# Fitting a minibinder around a proline on a CheW-like domain

A proline set within a helix, with nonpolar side chains around it, marks the site explored here. It belongs to our target, a CheW-like domain-containing protein from Methanobacterium.

Target sequence: MVKTEEFVNQIYGVISETFKTETIHLKGNNGVNNIVLFDEPELIPVEKSRYRIAYLTMAVFNGEKLILIVEAIIKAPTPPKEIVGPIPVCMITRKIIINKKNGQNLEYSLTDKNSKFLLLVVVPDQGEGSPKSDQISDLNEKFKGVLDLDSEYSNLEDFAICEISDIKLVLKKLLKDNL

Starting minibinder, 66 residues: NKKFSEELNDDFSLLEFLTEIFFEGVSPTKEEFSEVASFFFKKAGKKEKKFLKKLLEVVFEVLFEN

The two are predicted to dock like this:
């Protein structure tokens, strides 16, 4: 079993090495730096659970522009439903809020055409050549073939799913293909 | 334990539905999913319907065809 804190810290190491000048919000303890997706741009309070949809692991910003969402999925075994679930949610989200301890939350609207962002889903290693490892590889290609990521209604530009051992190579390719 | 058909109104959002499924572990039946999908499909504008159809087909596959 991979410990949550250790797994996330390993991912953060790669993200911080890659994004040296960008702002990285890492989900913290006790509600600090919660990364929350909302459907309605005008709904504000984090306490309104009806519109507080997901606590994400990391968000990377260049200024006010969201570049990348990272979601770590730590359950073992990792069911396909949980691996792919962030994809449709990120495609239709309209607002992101970063909760700050001092109550001055950061809010960003995601409804502008130029606000599209990338998603990286990271899972624990499943064993080289295992059926589960093959399933994860297949999920990447399968869903890119059927989802309408080019639509004006999608806020997600592209995504990748990877095992943590592959994170550096997968992230590099994801950025190269979309920058 | 929520019944999605009882929540269908102008205040119910597709994002809330997907979050309940994927982040809160709610497991709709095929019939419940179809009812909710139809509700949002009817509300959508013409161009948005194409996007929603593809999105909802993927979600259906993930939930029921694994």
């Amino acid at each position: 079993m991979v410990k949550t804190e250790e797994f996330v810290n390993q991912i953060y190491g790669v993200i911080s090495e890659t994004f040296k000048t960008e702002t990285i919000h890492l989900k913290g303890n006790n509600g600090v730096n919660n990364i929350v997706l909302f459907d309605e741009p005008e709904l504000i309070p984090v306490e309104k659970s009806r519109y507080r949809i997901a606590y994400l692991t990391m968000a990377v910003f260049n200024g006010e522009k969201l570049i990348l969402i990272v979601e770590a999925i730590i359950k073992a075994p990792t069911p396909p439903k949980e691996i792919v679930g962030p994809i449709p949610v990120c495609m239709i989200t309209r607002k992101i809020i970063i909760n700050k301890k001092n109550g001055q939350n950061l809010e960003y609207s995601l409804t502008d055409k130029n606000s599209k962002f990338l998603l990286l889903v990271v899972v624990p290693d499943q064993g080289e050549g295992s059926p589960k490892s093959d399933q994860i590889s297949d999920l990447n290609e399968k869903f890119k073939g059927v989802l309408d990521l080019d639509s004006e209604y999608s806020n997600l530009e592209d995504f990748a799913i990877c095992e943590i051992s592959d994170i550096k190579l997968v992230l590099k390719k994801l950025l190269k293909d979309n920058l | 334990n929520k019944k999605f058909s009882e929540e269908l109104n102008d205040d119910f959002s597709l994002l809330e539905f997907l979050t309940e499924i994927f982040f809160e572990g709610v497991s709709p039946t095929k019939e419940e999913f179809s009812e909710v999908a139809s509700f949002f499909f009817k509300k959508a504008g013409k161009k948005e319907k194409k996007f929603l159809k593809k999105l909802l087909e993927v979600v259906f596959e993930v939930l029921f065809e694994n």

That proline is the target's Pro88, and the binder's second and fourth helices both rest against it. None of these binders has been made or tested, so all structures and binding effects are predictions. Each design mutates the best design so far and is compared with it.

## Phe23 to Met

Q: What happens when Phe23, in the binder's second helix, becomes Met?

A: Predicted binding is about the same. Phe touches the target's Ala54, Pro86 and Val89, while Met keeps only Pro86. A flexible nonpolar chain seems an adequate substitute, but it offers no advantage, so Phe stays.

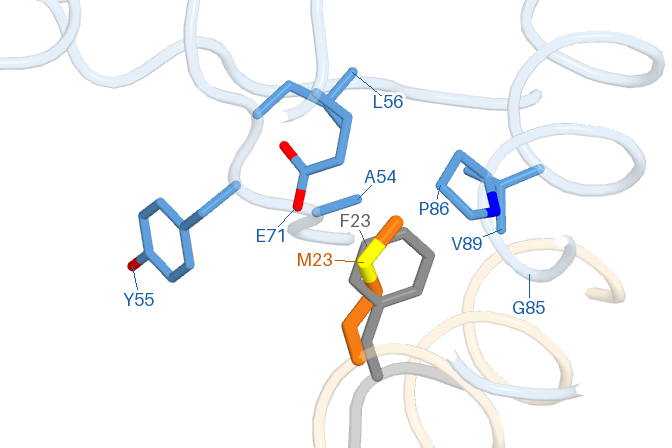
Phe23 to Met, with the old side chain gray, the new one orange, and target residues including Ala54, Pro86 and Val89 blue. Here and below, any dashes link polar atoms that lie close in one sampled model; the discussion ignores those that don't recur across predictions.

## Glu48 to Asp

Q: Does shortening Glu48 to Asp in the fourth helix matter?

A: Yes, the design is predicted to bind worse. Both acids lie against the target's Tyr153, so the local contacts offer little explanation. Elsewhere, backbone hydrogen bonds to target Arg50 and Lys81 disappear. Glu is kept.

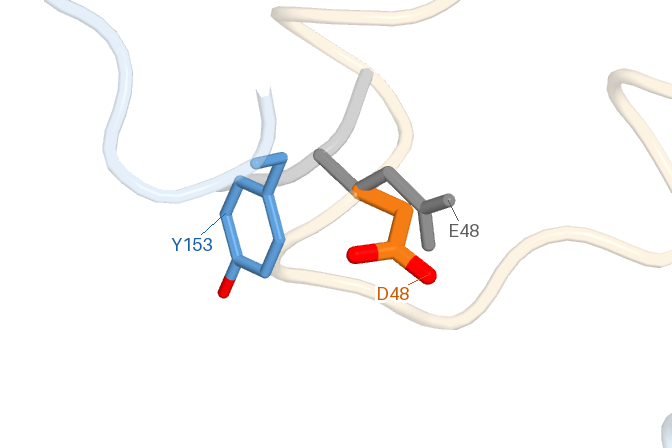
Glu48 to Asp beside the target's Tyr153.

## Leu15 to Lys and Leu63 to Gln

Q: How do Leu15 to Lys (second helix) and Leu63 to Gln (fourth) fare together?

A: By the model, binding is less likely, and both are dropped. Lys15 keeps the target's Phe38 and Asp39 but loses Ile53, Val89 and Ile92. Gln63 trades packing against target Lys81 for a hydrogen bond. Lost nonpolar contact is a plausible cause, though either mutation could be responsible.

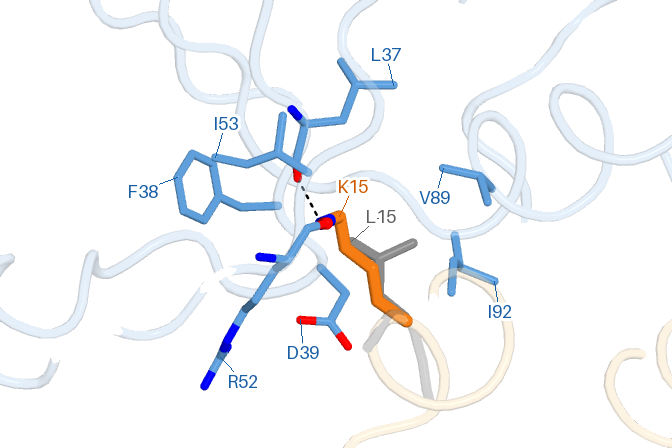
Leu15 to Lys among target residues Phe38, Asp39, Ile53, Val89 and Ile92.

## Phe51 to Met

Q: What does changing Phe51 to Met do in the fourth helix?

A: This design is predicted to bind better and becomes the best so far. On the target, Met keeps Met91 and Tyr153 while exchanging Ile92, Ser151 and Ser154 for Val146 and Asp150. The binder's Leu15 also gains a backbone hydrogen bond to target Asp39, so Met's flexibility may let the interface settle differently.

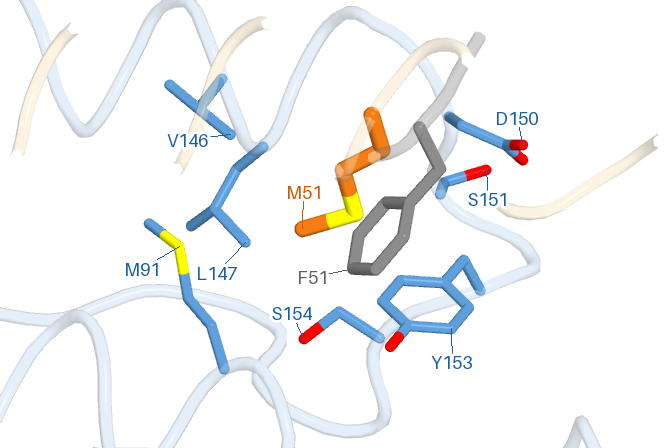
Phe51 to Met near the target's Met91, Val146, Asp150 and Tyr153.

## Lys43 to Arg

Q: Does Lys43 to Arg, in the third helix, make a difference?

A: The prediction hardly moves. Neither side chain holds a steady contact with the target here, and the positive charge is preserved. Lys remains.

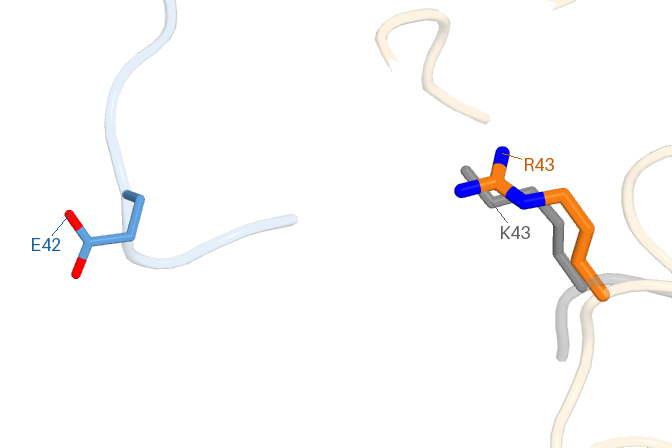
Lys43 to Arg, shown with the target's Glu42.

## Leu14 to His

Q: What if Leu14, at the start of the second helix, becomes His?

A: The design is far less likely to bind, by the model, and is discarded. Leu rests against the target's Ile92, whereas the His variant cannot be placed reliably. A polar ring may be a poor partner for that hydrocarbon side chain.

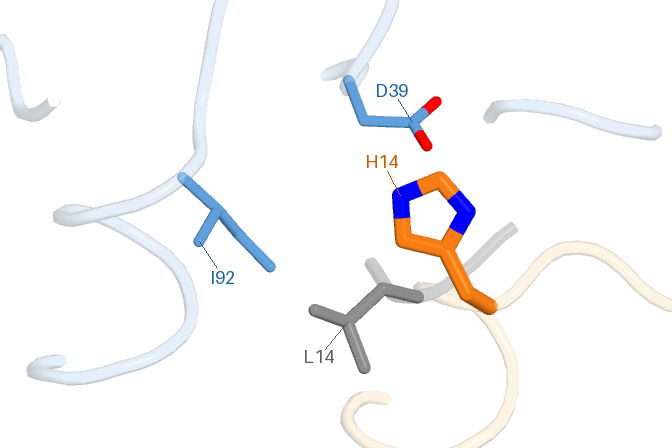
Leu14 to His with the target's Asp39 and Ile92.

## Glu7 to Lys and Phe22 to Trp

Q: What comes of pairing Glu7 to Lys (first helix) with Phe22 to Trp (second)?

A: The pair is predicted to bind worse, so neither is kept. Position 7 has no stable target contact either way. Trp22 retains the target's Lys81, Gly85 and Pro88 and adds a hydrogen bond to the Lys81 backbone, but binder Leu18 loses target Ile92. The larger ring might disturb nearby packing, although the charge reversal could also matter.

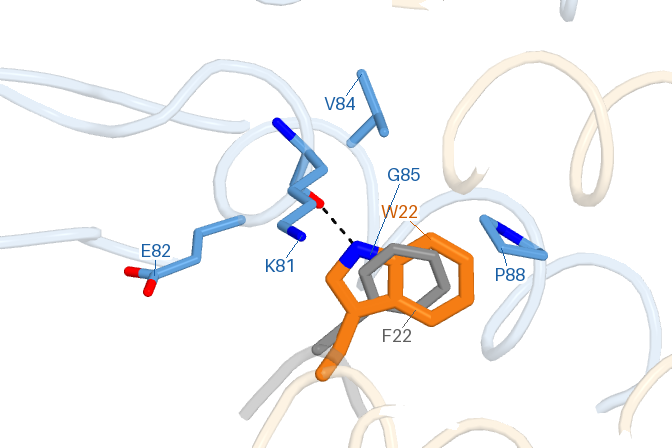
Phe22 to Trp beside the target's Lys81, Gly85 and Pro88.

## Leu18 to Arg

Q: How does Leu18 to Arg play out in the second helix?

A: Predicted binding is far worse. Leu covers the target's Pro88 and Ile92, and with Arg no dependable arrangement of the complex emerges. Burying a charge against these nonpolar residues would probably cost its hydration and return little. Leu stays.

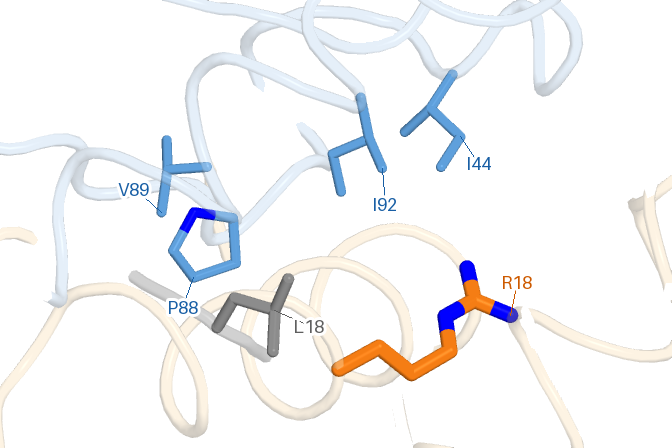
Leu18 to Arg, overlaid on the earlier design's pose, with target residues Pro88, Val89 and Ile92.

## Leu15 to Tyr and Met51 to Gln

Q: What about Leu15 to Tyr with Met51 to Gln, one on each interface helix?

A: The model makes this design less likely to bind, and it is set aside. Tyr15 hydrogen-bonds to the backbone of target Leu37. Gln51 does likewise with target Val146, Tyr153 and Ser154, but loses Met91. The new bonds may not repay the cost of taking polar groups out of water, though the two mutations cannot be judged separately.

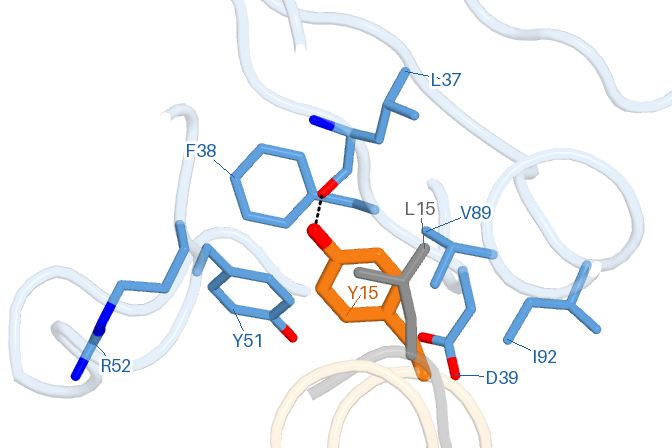
Leu15 to Tyr among the target's Leu37, Phe38, Asp39 and Tyr51.

## Asp11 to Gly and Glu24 to Phe

Q: What follows from Asp11 to Gly, in a loop, plus Glu24 to Phe, in the second helix?

A: The result is predicted to bind better, and both mutations carry forward. Glu24 only grazes the target's Arg52, while Phe24 settles against Ile53. Position 11 makes little contact in either form, but its binder neighbors engage: Asp10 forms a salt bridge with target Arg50, and both Asp10 and Phe12 reach target Tyr51. Added nonpolar contact, a more pliable loop, or both could explain the gain.

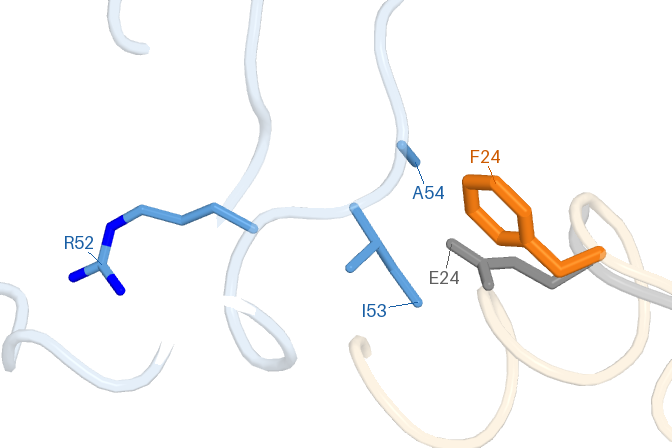
Glu24 to Phe beside the target's Arg52, Ile53 and Ala54.

## Asn66 to Ser

Q: Does changing the binder's last residue, Asn66, to Ser have an effect?

A: Binding is about as likely as before, by the model. Asn touches the target's Gln135 and makes a backbone hydrogen bond to it, while Ser has no lasting contact. That suggests this terminal attachment contributes little. Asn is retained.

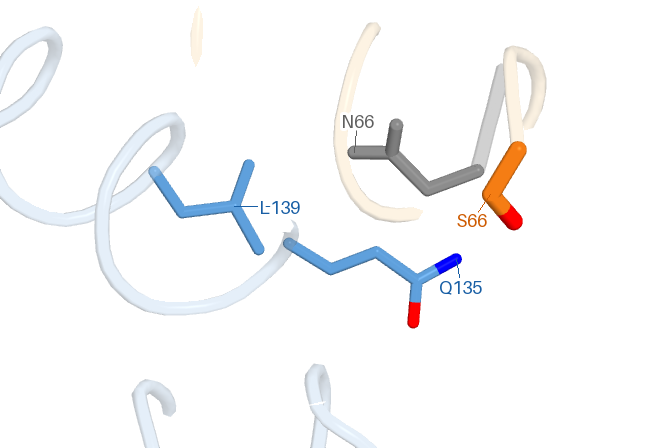
Asn66 to Ser with the target's Gln135 and Leu139.

## Phe22 to Ala

Q: What happens when Phe22 in the second helix is trimmed to Ala?

A: The binder is predicted to bind worse, so Phe stays. The ring spans the target's Lys81, Gly85 and Pro88, but Ala reaches only Gly85. Glycine leaves room on a helix surface, and a methyl group is probably too small to fill it.

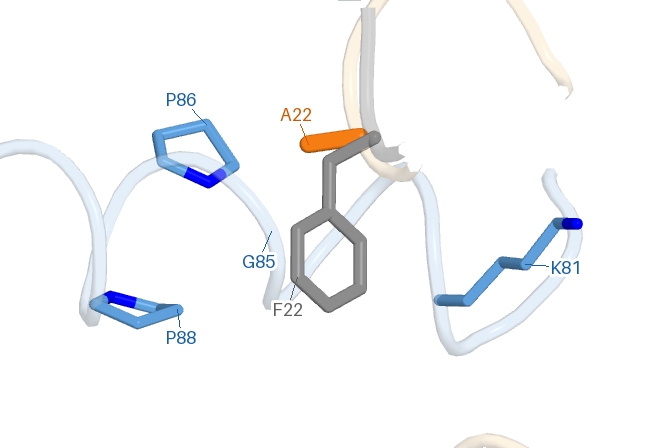
Phe22 to Ala opposite the target's Lys81, Gly85 and Pro88.

## Met51 to Phe

Q: With Gly11 and Phe24 in the binder, what does returning Met51 to Phe do?

A: The design is more likely to bind, by the model, and becomes the best so far. Both side chains touch the target's Met91, Ser151, Tyr153 and Ser154, but Phe exchanges Val146 for Ile92. Binder Val58 also gains target Leu147. Since the opposite swap was favored earlier, the preference may depend on the surrounding sequence; the contacts do not settle why.

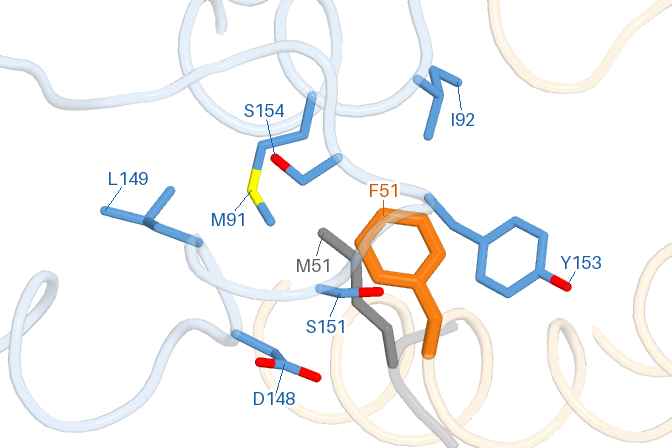
Met51 to Phe among the target's Met91, Ile92 and Tyr153.

## Glu16 to Asp and Thr19 to Val

Q: How do Glu16 to Asp and Thr19 to Val, both in the second helix, compare?

A: Predicted binding is essentially unchanged, and neither is adopted. Position 16 still touches the target's Tyr51, and position 19 its Ala54, as suits swaps that preserve charge and shape respectively. A salt bridge appears between binder Glu61 and target Lys142 without evident benefit.

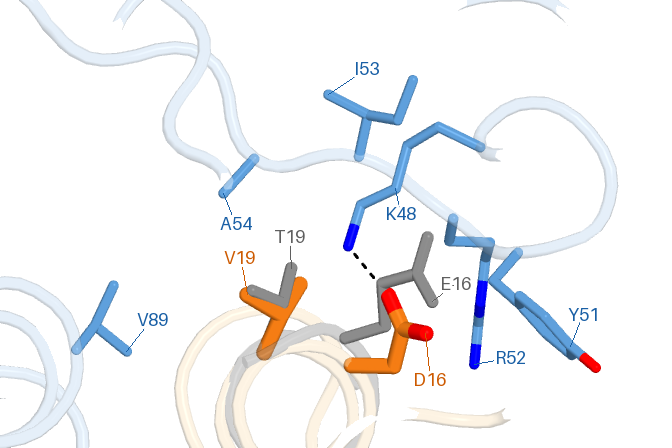
Glu16 to Asp and Thr19 to Val near the target's Tyr51, Ile53 and Ala54.

## Ser13 to Phe and Phe24 to Lys

Q: What results from Ser13 to Phe in the loop and Phe24 to Lys in the second helix?

A: This design is predicted to bind far worse and is dropped. Phe13 touches the target's Asp39 but cannot replace serine's hydrogen bond, and the backbone bonds from binder Leu14 and Leu15 to Asp39 vanish too. Lys24 merely brushes target Ile53, where Phe covered Arg52 through Ala54. Either loss could drive the outcome.

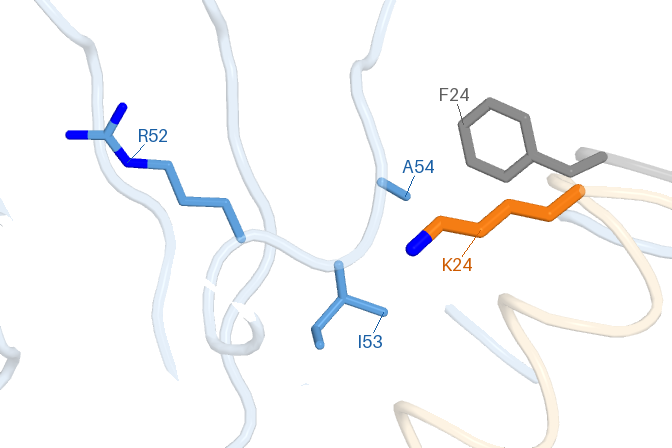
Phe24 to Lys alongside the target's Arg52, Ile53 and Ala54.

## Leu15 to Asn

Q: What if Leu15 in the second helix becomes the similarly sized Asn?

A: Binding becomes far less likely, by the model, so Leu remains. Asn gains a hydrogen bond to the target's Thr93 but gives up Leu37, Phe38 and Val89, along with the backbone bond to Asp39. This points to a need for nonpolar packing, consistent with the earlier designs containing Lys or Tyr here.

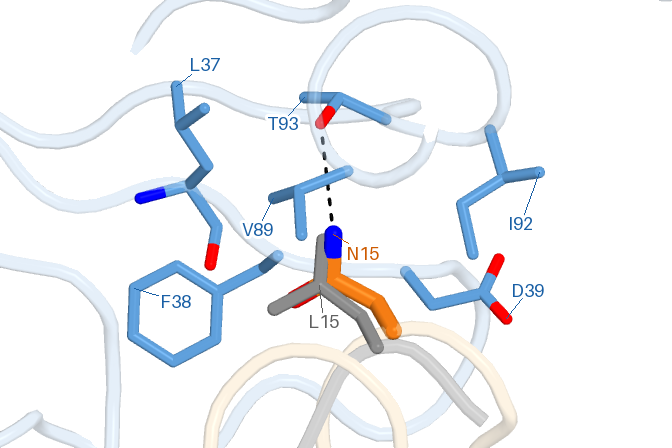
Leu15 to Asn among the target's Leu37, Phe38, Val89 and Thr93.

## Phe23 to Glu

Q: How does the second helix fare with Phe23 changed to Glu?

A: The design is predicted to bind far worse, and Phe is kept. Contacts with the target's Ala54, Leu56 and Pro86 disappear, and the new acid lies near target Glu71. Because Met was tolerated here, charge repulsion and lost nonpolar character are likelier causes than the missing ring itself.

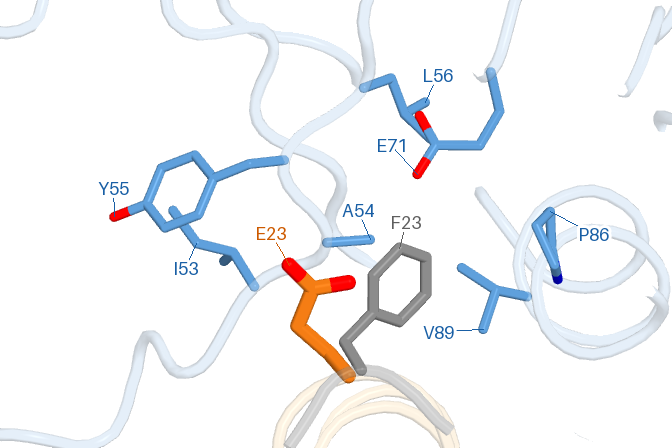
Phe23 to Glu near the target's Ala54, Leu56, Glu71 and Pro86.

## The best design overall

The best design is the one in which Met51 returns to Phe. It differs from the start only by Asp11 to Gly and Glu24 to Phe, yet is predicted to bind far better, with a confidently modelled interface.

Final sequence: NKKFSEELNDGFSLLEFLTEIFFFGVSPTKEEFSEVASFFFKKAGKKEKKFLKKLLEVVFEVLFEN

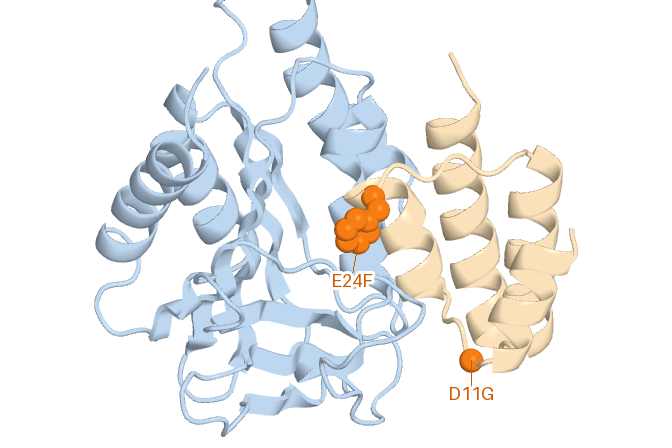
The final complex, with the target pale blue, the binder pale orange, and side chains that differ from the start as orange spheres.

## What this target wants from a binder

The predictions favor a nonpolar face on the binder's second helix. Leu14, Leu15 and Leu18 cover the target around Pro88, Val89 and Ile92. Binder position 22 suits Phe over target Gly85, and position 23 suits Phe or Met. Phe24 extends this face to target Ile53 and is favored together with Gly11.

On the fourth helix, position 51 calls for a large nonpolar side chain against target Met91 and Tyr153, with Phe or Met preferred according to context, and position 48 favors Glu over Asp. The binder's Leu55, Val58, Val59 and Val62 continue the packing, while its Ser13 and nearby backbone hydrogen-bond to target Asp39, though no design isolates these contributions.

The predictions argue against polar or charged residues at binder positions 14, 15 and 18, a small side chain at 22, and an acid facing target Glu71. In these designs, an extra hydrogen bond is a poor trade for lost packing at the center of the interface.